Scientist: The target is the type IV pilus assembly protein PilZ, from Gammaproteobacteria: MSTSNDKRIHPRLIHRAPVLVVIPDSGKTERLQMQDFSSGGVFINCLNDTLPQIGDEIQIQTLEIEDAPVLDVKVVRVIPQKGFAVEFM

The starting minibinder is: QRRRRRRLSRRVRRFFRAVRRLLRRLPPYFRRFLKKLEEQIEFTDDSFHKLIFLVLMILARAAKKGKKKGAEEIKELKSLVEEFLEEQ

The predicted pose of the binder on its target:
């Protein structure tokens, strides 16, 4: 069995909070809910419709606090009927 | 009530103290964001995940600046965040 010395295991902290997702191509803004995060990124719930594709560069902004920074992120995982994960760029 | 009661765990207080120390060494934008956190977010065990996340967002914003003044501070903050994330 392969060892567990893989450094890709990142702790995740459950954090449910509203987030704006901005898709630069269409200019569309969607209010979605994040589910959890790690030091490198965020998982965002998205139950239906067209999901972004892996490799897409999008923007997110938490709605938990006024004037939160807008972050450039890249979609790195898509799970149909659940959502997608992004990594901070 | 006579003064705002704080029900912060020892871990939350240590985390926030370390964040303050590190953010003071970065450009003023980060200190202003810290003040906004203190004004808008209640510091409780239930809000700890929110505090960690908001600090992580500032780190992500700071790391985006290309050639980064404060790169050591950003790495230290990231390590601190990762340490606290491991404590589920």
């Amino acid at each position: 069995m392969s060892t567990s010395n893989d450094k890709r295991i990142h702790p995740r902290l459950i954090h449910r909070a509203p987030v704006l997702v901005v898709i630069p191509d269409s200019g569309k803004t969607e209010r979605l809910q994040m589910q959890d995060f790690s030091s490198g990124g965020v998982f965002i719930n998205c139950l239906n419709d067209t999901l972004p594709q892996i490799g897409d560069e999008i923007q997110i902004q938490t709605l938990e606090i006024e004037d939160a920074p807008v972050l450039d992120v890249k979609v790195v995982r898509v799970i149909p009927q659940k959502g997608f994960a992004v990594e901070f760029m | 009530q006579r003064r705002r009661r704080r029900r912060l765990s020892r871990r939350v207080r240590r985390f926030f103290r370390a964040v303050r120390r590190l953010l003071r060494r970065l450009p003023p934008y980060f200190r202003r964001f810290l003040k906004k956190l203190e004004e808008q977010i209640e510091f409780t065990d239930d809000s700890f995940h929110k505090l960690i996340f908001l600090v992580l967002m500032i780190l992500a914003r700071a790391a985006k600046k290309g050639k980064k003044k404060g790169a050591e501070e950003i790495k230290e903050l990231k390590s601190l965040v990762e340490e606290f994330l491991e404590e589920q």

Colleague: All structures and binding outcomes here are computed predictions, with no experiment behind them.

Scientist: Binder Lys50 rests against target His15. True or false: the K50A candidate and the starting baseline bind about equally?

Colleague: False; it is predicted to bind worse. Alanine only grazes target His15 and Glu64, and binder Lys36 loses its packing on target Ile65. The methyl group is probably too short to cover the histidine.

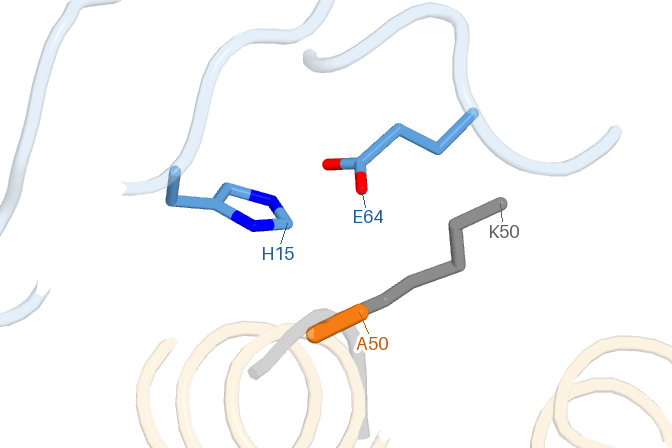
K50A is shown with the old side chain in gray, the new one in orange, and target His15 and Glu64 in blue. Here and below, any dashes link polar atoms that lie close in one sampled model; the text goes by what most predictions agree on, which may be fewer bonds.

Scientist: Binder Leu37 brushes target Ile65, and binder Lys64 forms a salt bridge with target Asp72. Is L37F/K64H a gain or a loss?

Colleague: A predicted loss. Phenylalanine packs against Ile65, while histidine hydrogen-bonds to Asp72. Giving up the charge pair may outweigh the added packing, though the two effects aren't separated.

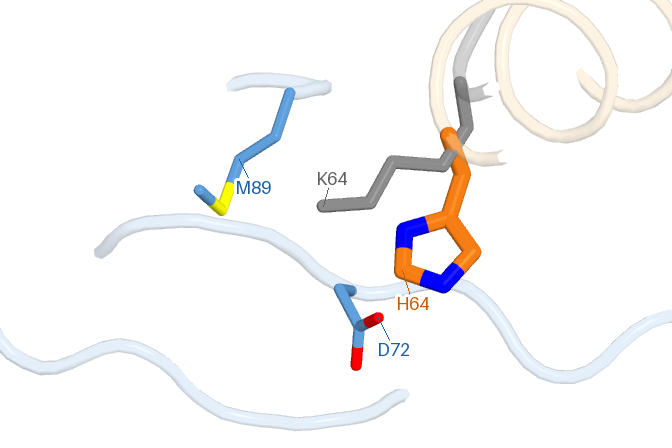
K64H is shown with target Asp72 and Met89.

Scientist: Binder Phe53, on helix 3, sits among target His15, Met34, Phe37, Val42 and Thr62. How would F53W change engagement?

Colleague: It greatly weakens predicted engagement. Tryptophan keeps those neighbours, reaches target Phe88 and hydrogen-bonds to target Glu64, so the contacts don't explain the drop. Perhaps the larger ring fits this mostly hydrophobic pocket poorly.

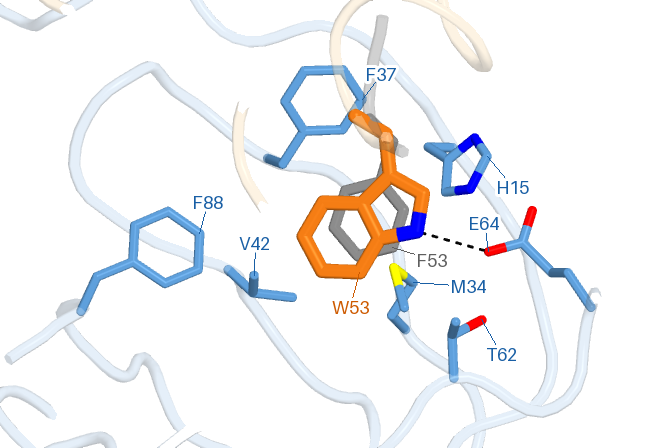
F53W is shown among target His15, Met34, Phe37, Val42, Thr62, Glu64 and Phe88.

Scientist: Binder Met57 lies against target Leu71. With M57E, would binding get stronger?

Colleague: No, it is expected to weaken sharply, and no reliable bound arrangement emerges. Burying a carboxylate against leucine probably strips away its water without supplying a polar partner.

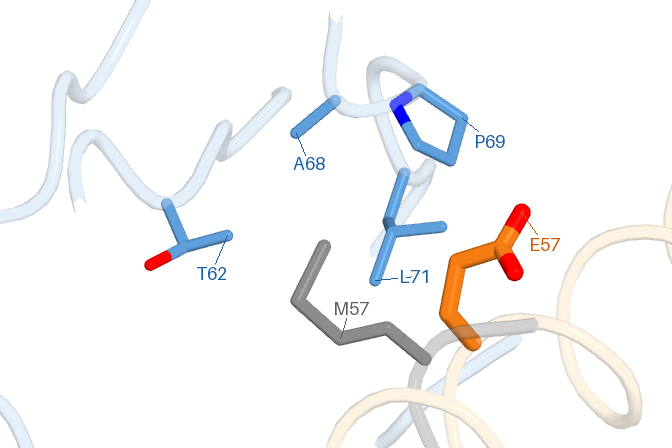
M57E is shown with target Thr62, Ala68, Pro69 and Leu71.

Scientist: Binder Leu54 skims target Thr62, Glu64 and Ile65, while binder Ala60 meets target Leu71 and Phe88. Quick check on L54F/A60G: gain, loss or wash?

Colleague: A modelled loss. Phenylalanine settles on Glu64 and Ile65, and binder Lys50 gains a salt bridge to Glu64, but glycine keeps only a faint touch on Leu71. Its lost packing and weak helix preference could be responsible, though neither mutation is isolated.

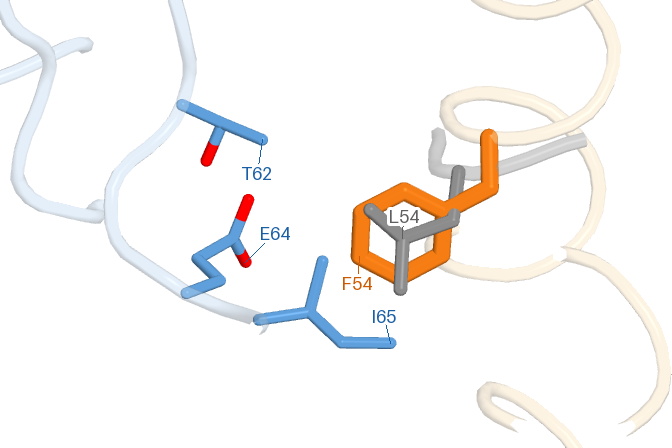
L54F is shown with target Thr62, Glu64 and Ile65.

Scientist: Binder His49 contacts target Leu13, one helical turn from binder Phe53 in its pocket. Does H49I/F53I bind better or worse than the baseline?

Colleague: Far worse, by prediction, with no dependable placement on the target. Branched isoleucine may be unable to reproduce the ring's broad packing, and replacing His49 could contribute.

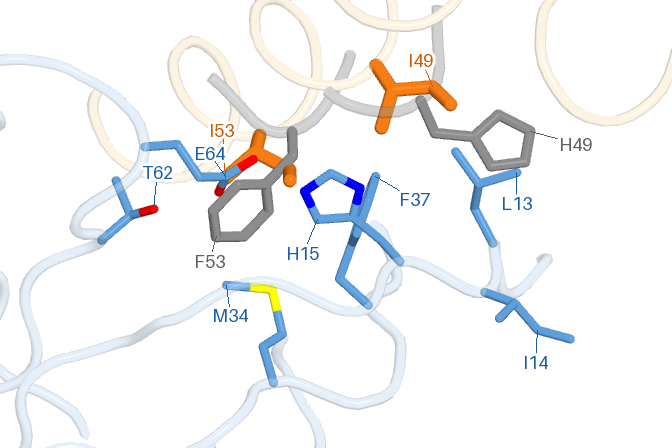
H49I/F53I is shown with target residues including Leu13, His15, Met34 and Phe37.

Scientist: Binder Gln40 touches target Ile65, and binder Leu56 nestles against target Phe37, Ser39 and Phe88. True or false: Q40M/L56F binds about as well as the baseline?

Colleague: False; predicted binding is much worse, and the complex is uncertain. Phenylalanine might crowd a space that suits leucine, but either mutation could be at fault.

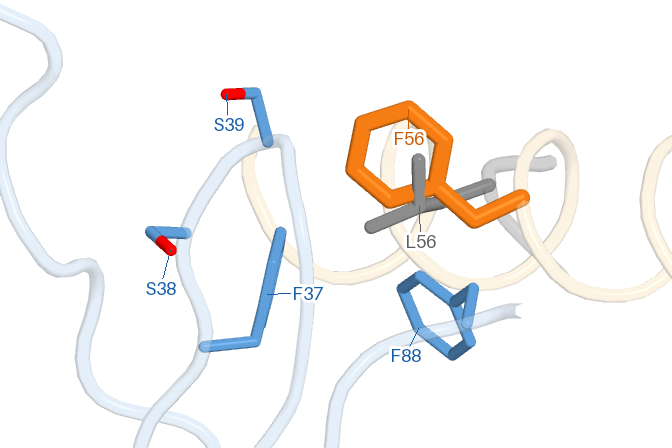
L56F is shown with target Phe37, Ser38, Ser39 and Phe88.

Scientist: Binder Lys50 and Phe53 both lean on target His15. In your view, is K50H/F53L a gain or a loss?

Colleague: A large predicted loss, leaving no trustworthy contacts to inspect. Leucine preserves hydrophobicity, so ring shape may matter too, although shortening Lys50 already looks costly on its own.

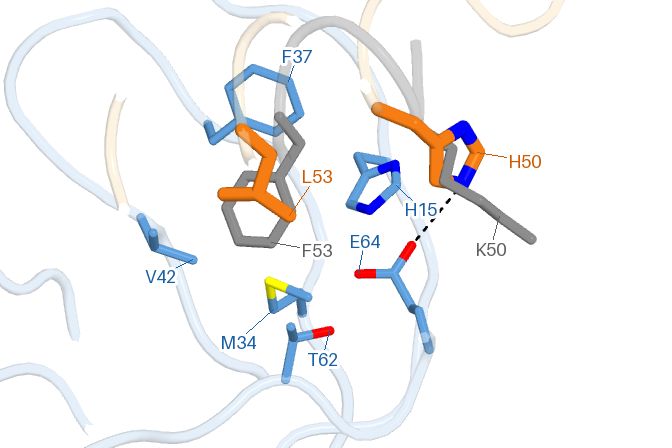
K50H/F53L is shown with target residues including His15, Met34, Phe37 and Glu64.

Scientist: Back to binder His49, on target Leu13, and the pocket-filling binder Phe53. How would H49M/F53H change engagement?

Colleague: Modelled engagement falls steeply, and the binder has no convincing docked position. Histidine is aromatic but probably too small and polar for the pocket. Methionine's share is unknown.

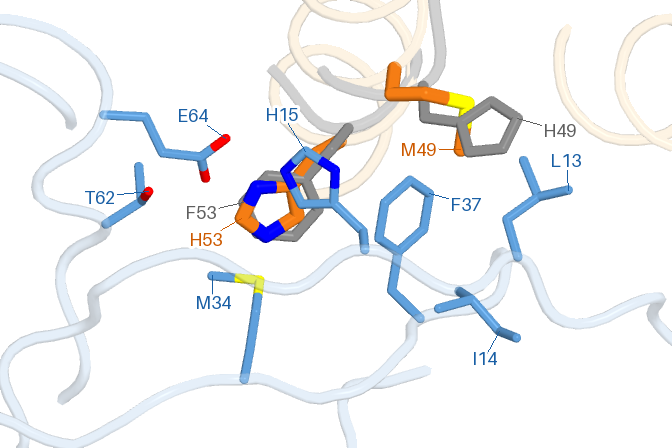
H49M/F53H is shown with target residues including Leu13, His15, Met34 and Phe37.

Scientist: Binder Gln40 meets target Ile65, while binder Glu86, on helix 4, hardly reaches target Pro11. Would Q40L/E86W strengthen binding?

Colleague: No, it is predicted to weaken greatly. Leucine still meets Ile65, and tryptophan only grazes Pro11. Binder Lys36 slips off Ile65, but that scarcely explains so large a drop.

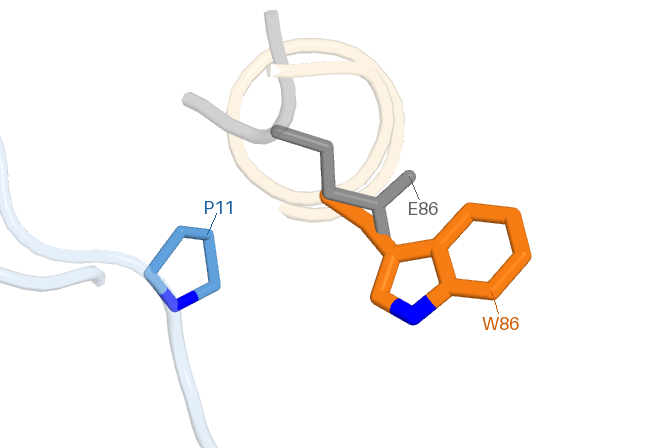
E86W is shown with target Pro11.

Scientist: Binder Ala60 sits against target Leu71 and Phe88. Quick check on A60K: gain, loss or wash?

Colleague: A predicted gain, so this becomes the baseline. Lysine keeps both contacts and hydrogen-bonds to the backbone of target Ser39. Its hydrocarbon stem probably suits the hydrophobic surface while its amine reaches a polar partner. Binder Gln40 also gains a hydrogen bond to target Glu66, and binder His49 packs against target His15.

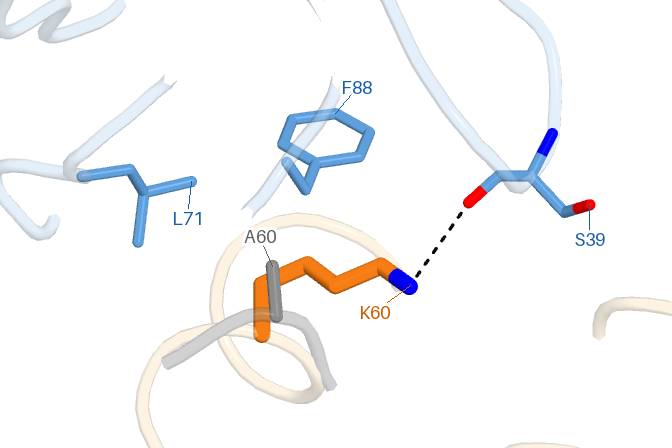
A60K is shown with target Ser39, Leu71 and Phe88.

Scientist: Binder Pro28 has no lasting target contact, while binder Leu85 touches target Leu13, Phe37 and Ser39. Tell me whether P28R/L85M binds better or worse than the new baseline.

Colleague: Better, in the prediction, and both mutations join A60K in the baseline. Methionine lies on target Leu13, Phe37 and Ser38, and binder His49 hydrogen-bonds to the backbone of target Ile14 while leaving target His15. Flexible methionine may fit more comfortably. Arginine makes no steady contact, but replacing proline could alter helix 2, so neither gets sole credit.

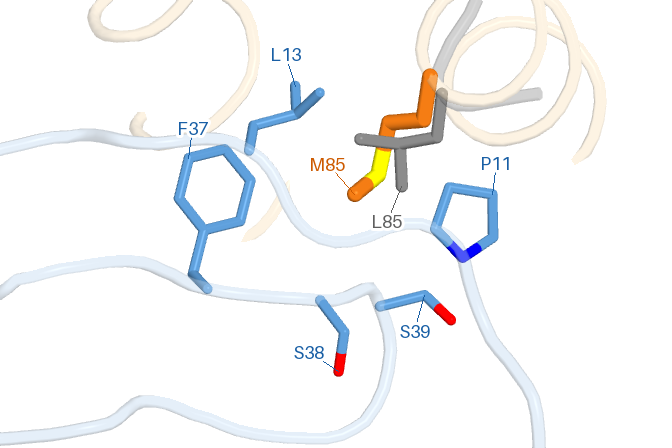
L85M is shown with target Pro11, Leu13, Phe37, Ser38 and Ser39.

Scientist: Binder Phe33 covers target Ile65, and binder Met57 now touches target Leu71 and Phe88. True or false: F33R/M57Q and the baseline bind about equally?

Colleague: False; computed binding is far worse, without a credible bound structure. Both mutations put polar groups where hydrophobic side chains meet, which is the likely problem.

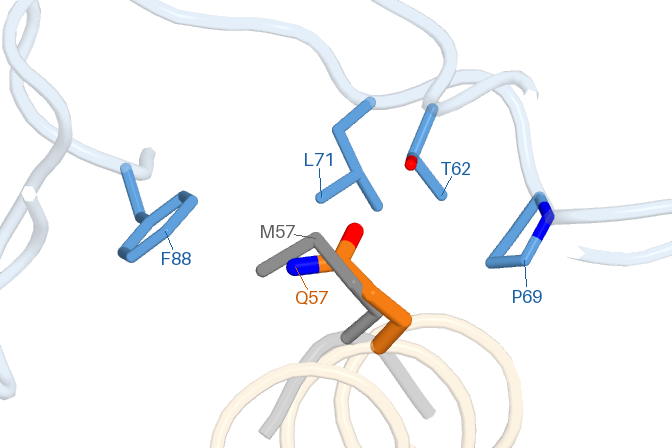
M57Q is shown with target Thr62, Pro69, Leu71 and Phe88.

Scientist: Binder Lys36 holds a target loop, touching Ile65, hydrogen-bonding to the Glu66 backbone and forming a salt bridge with Asp67. Is K36R a gain or a loss?

Colleague: Seemingly neither; it is a predicted wash, so lysine stays. Arginine keeps the Ile65 contact and hydrogen bond, and its added packing on Glu66 may offset the missing salt bridge.

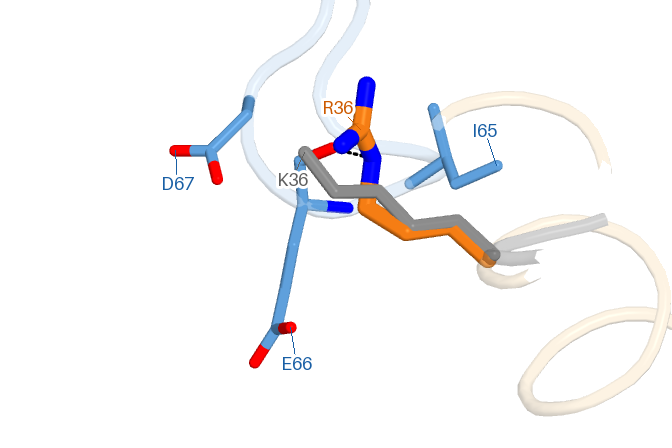
K36R is shown with target Ile65, Glu66 and Asp67.

Scientist: Binder Phe33 rests on target Ile65, and binder Glu86 brushes target Pro11. How would F33R/E86R change engagement?

Colleague: It severely weakens predicted engagement, leaving the binder's placement unresolved. Both candidates carrying F33R fare badly, hinting that Ile65 needs hydrophobic cover from this position.

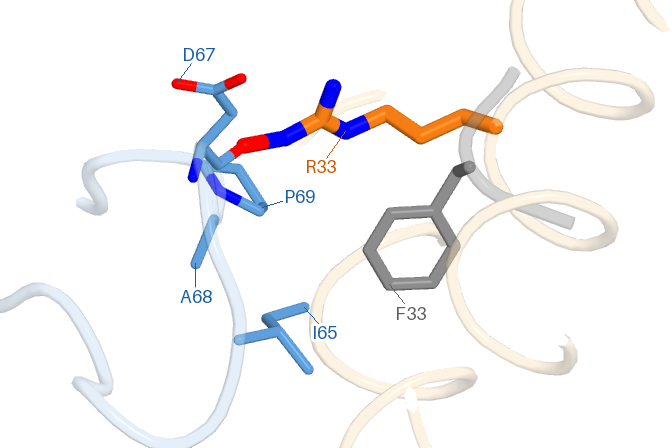
F33R is shown with target Ile65, Asp67, Ala68 and Pro69.

Scientist: Given binder Glu86's light touch on target Pro11, would E86I make binding stronger?

Colleague: No, it is expected to stay about the same, and the baseline stands. Isoleucine also just skims Pro11, probably burying too little surface to matter.

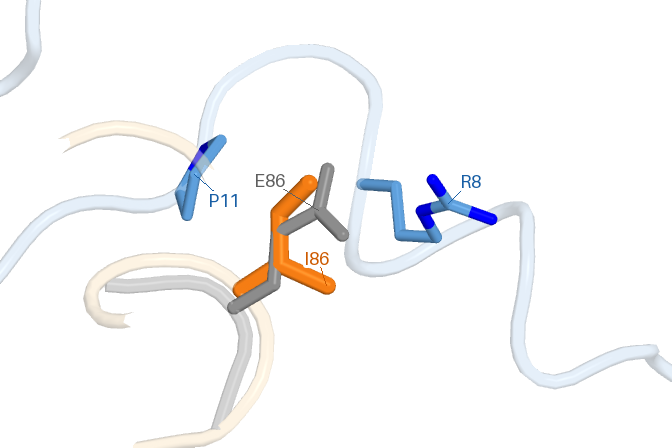
E86I is shown with target Arg8 and Pro11.

Scientist: Binder Arg61 lies against target Pro69, and binder Glu86 grazes target Pro11. R61A/E86R: gain, loss or wash?

Colleague: A large modelled loss. Alanine still contacts Pro69, and the new arginine packs against Pro11. However, binder Lys50 and Leu54 lose their packing on target Glu64 and Ile65, respectively, suggesting a poorer fit along that loop.

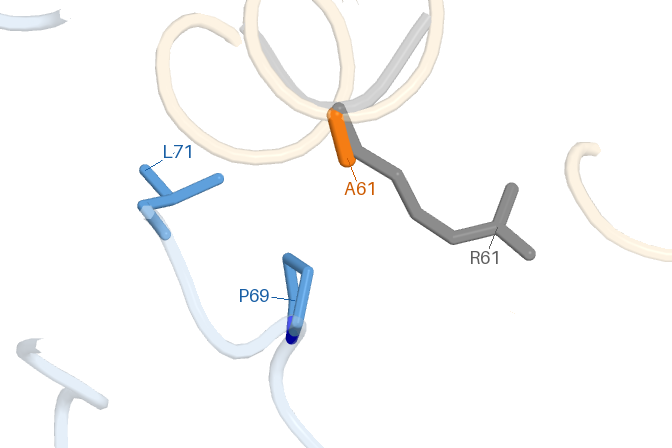
R61A is shown with target Pro69 and Leu71.

Scientist: Take E86R alone, at that glancing contact with target Pro11. Does it bind better or worse than the baseline?

Colleague: Neither; predicted binding is about equal, so glutamate stays. Arginine packs against Pro11 without evident benefit. This points to F33R and R61A as the likely causes of the losses when paired with E86R, though combined effects remain possible.

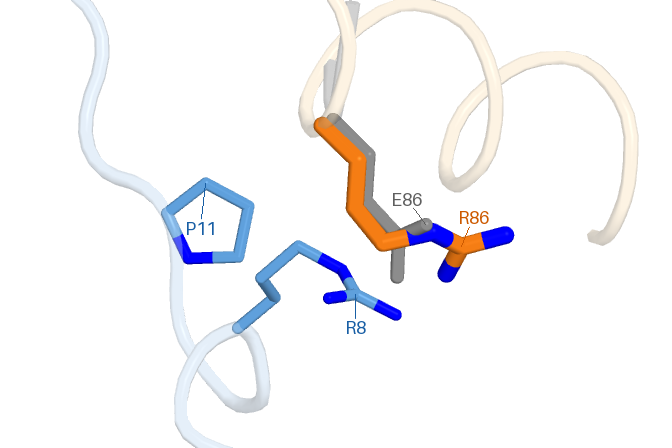
E86R is shown with target Arg8 and Pro11.

Scientist: Which candidate is best overall?

Colleague: P28R/A60K/L85M, which has a confidently modelled interface and is predicted to bind far better than the start: QRRRRRRLSRRVRRFFRAVRRLLRRLPRYFRRFLKKLEEQIEFTDDSFHKLIFLVLMILKRAAKKGKKKGAEEIKELKSLVEEFMEEQ

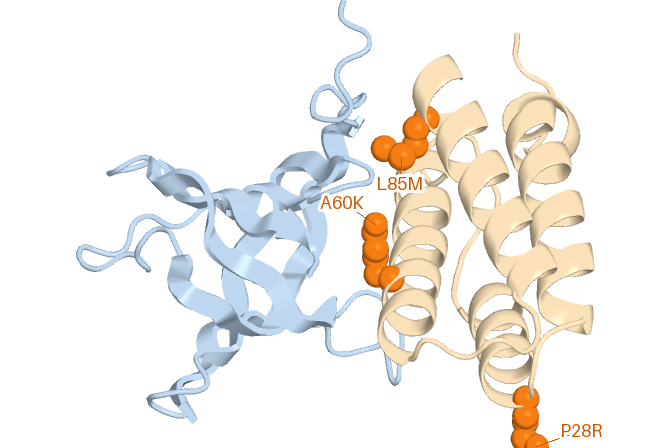
The final complex is shown with the target in pale blue, the binder in pale orange and the mutated side chains as orange spheres.

Scientist: What does this target want from a binder?

Colleague: The predictions favor a closely fitted hydrophobic face on binder helix 3: Phe53 in the pocket around target Met34, Phe37 and Val42, Leu56 against target Phe37 and Phe88, and Met57 on target Leu71. They prefer lysine at binder position 60, which combines packing with a backbone hydrogen bond, and binder Met85 together with Arg28.

Around that core, they favor keeping the binder's long Lys50 and, less certainly, its hydrophobic Phe33, long Arg61 and salt-bridging Lys64. Binder position 36 accepts lysine or arginine, and position 86 accepts glutamate, isoleucine or arginine. They argue against changing the ring at 53 or putting an acid at 57, and probably against extra bulk at 56, glycine at 60 and polar replacements at 33 or 57.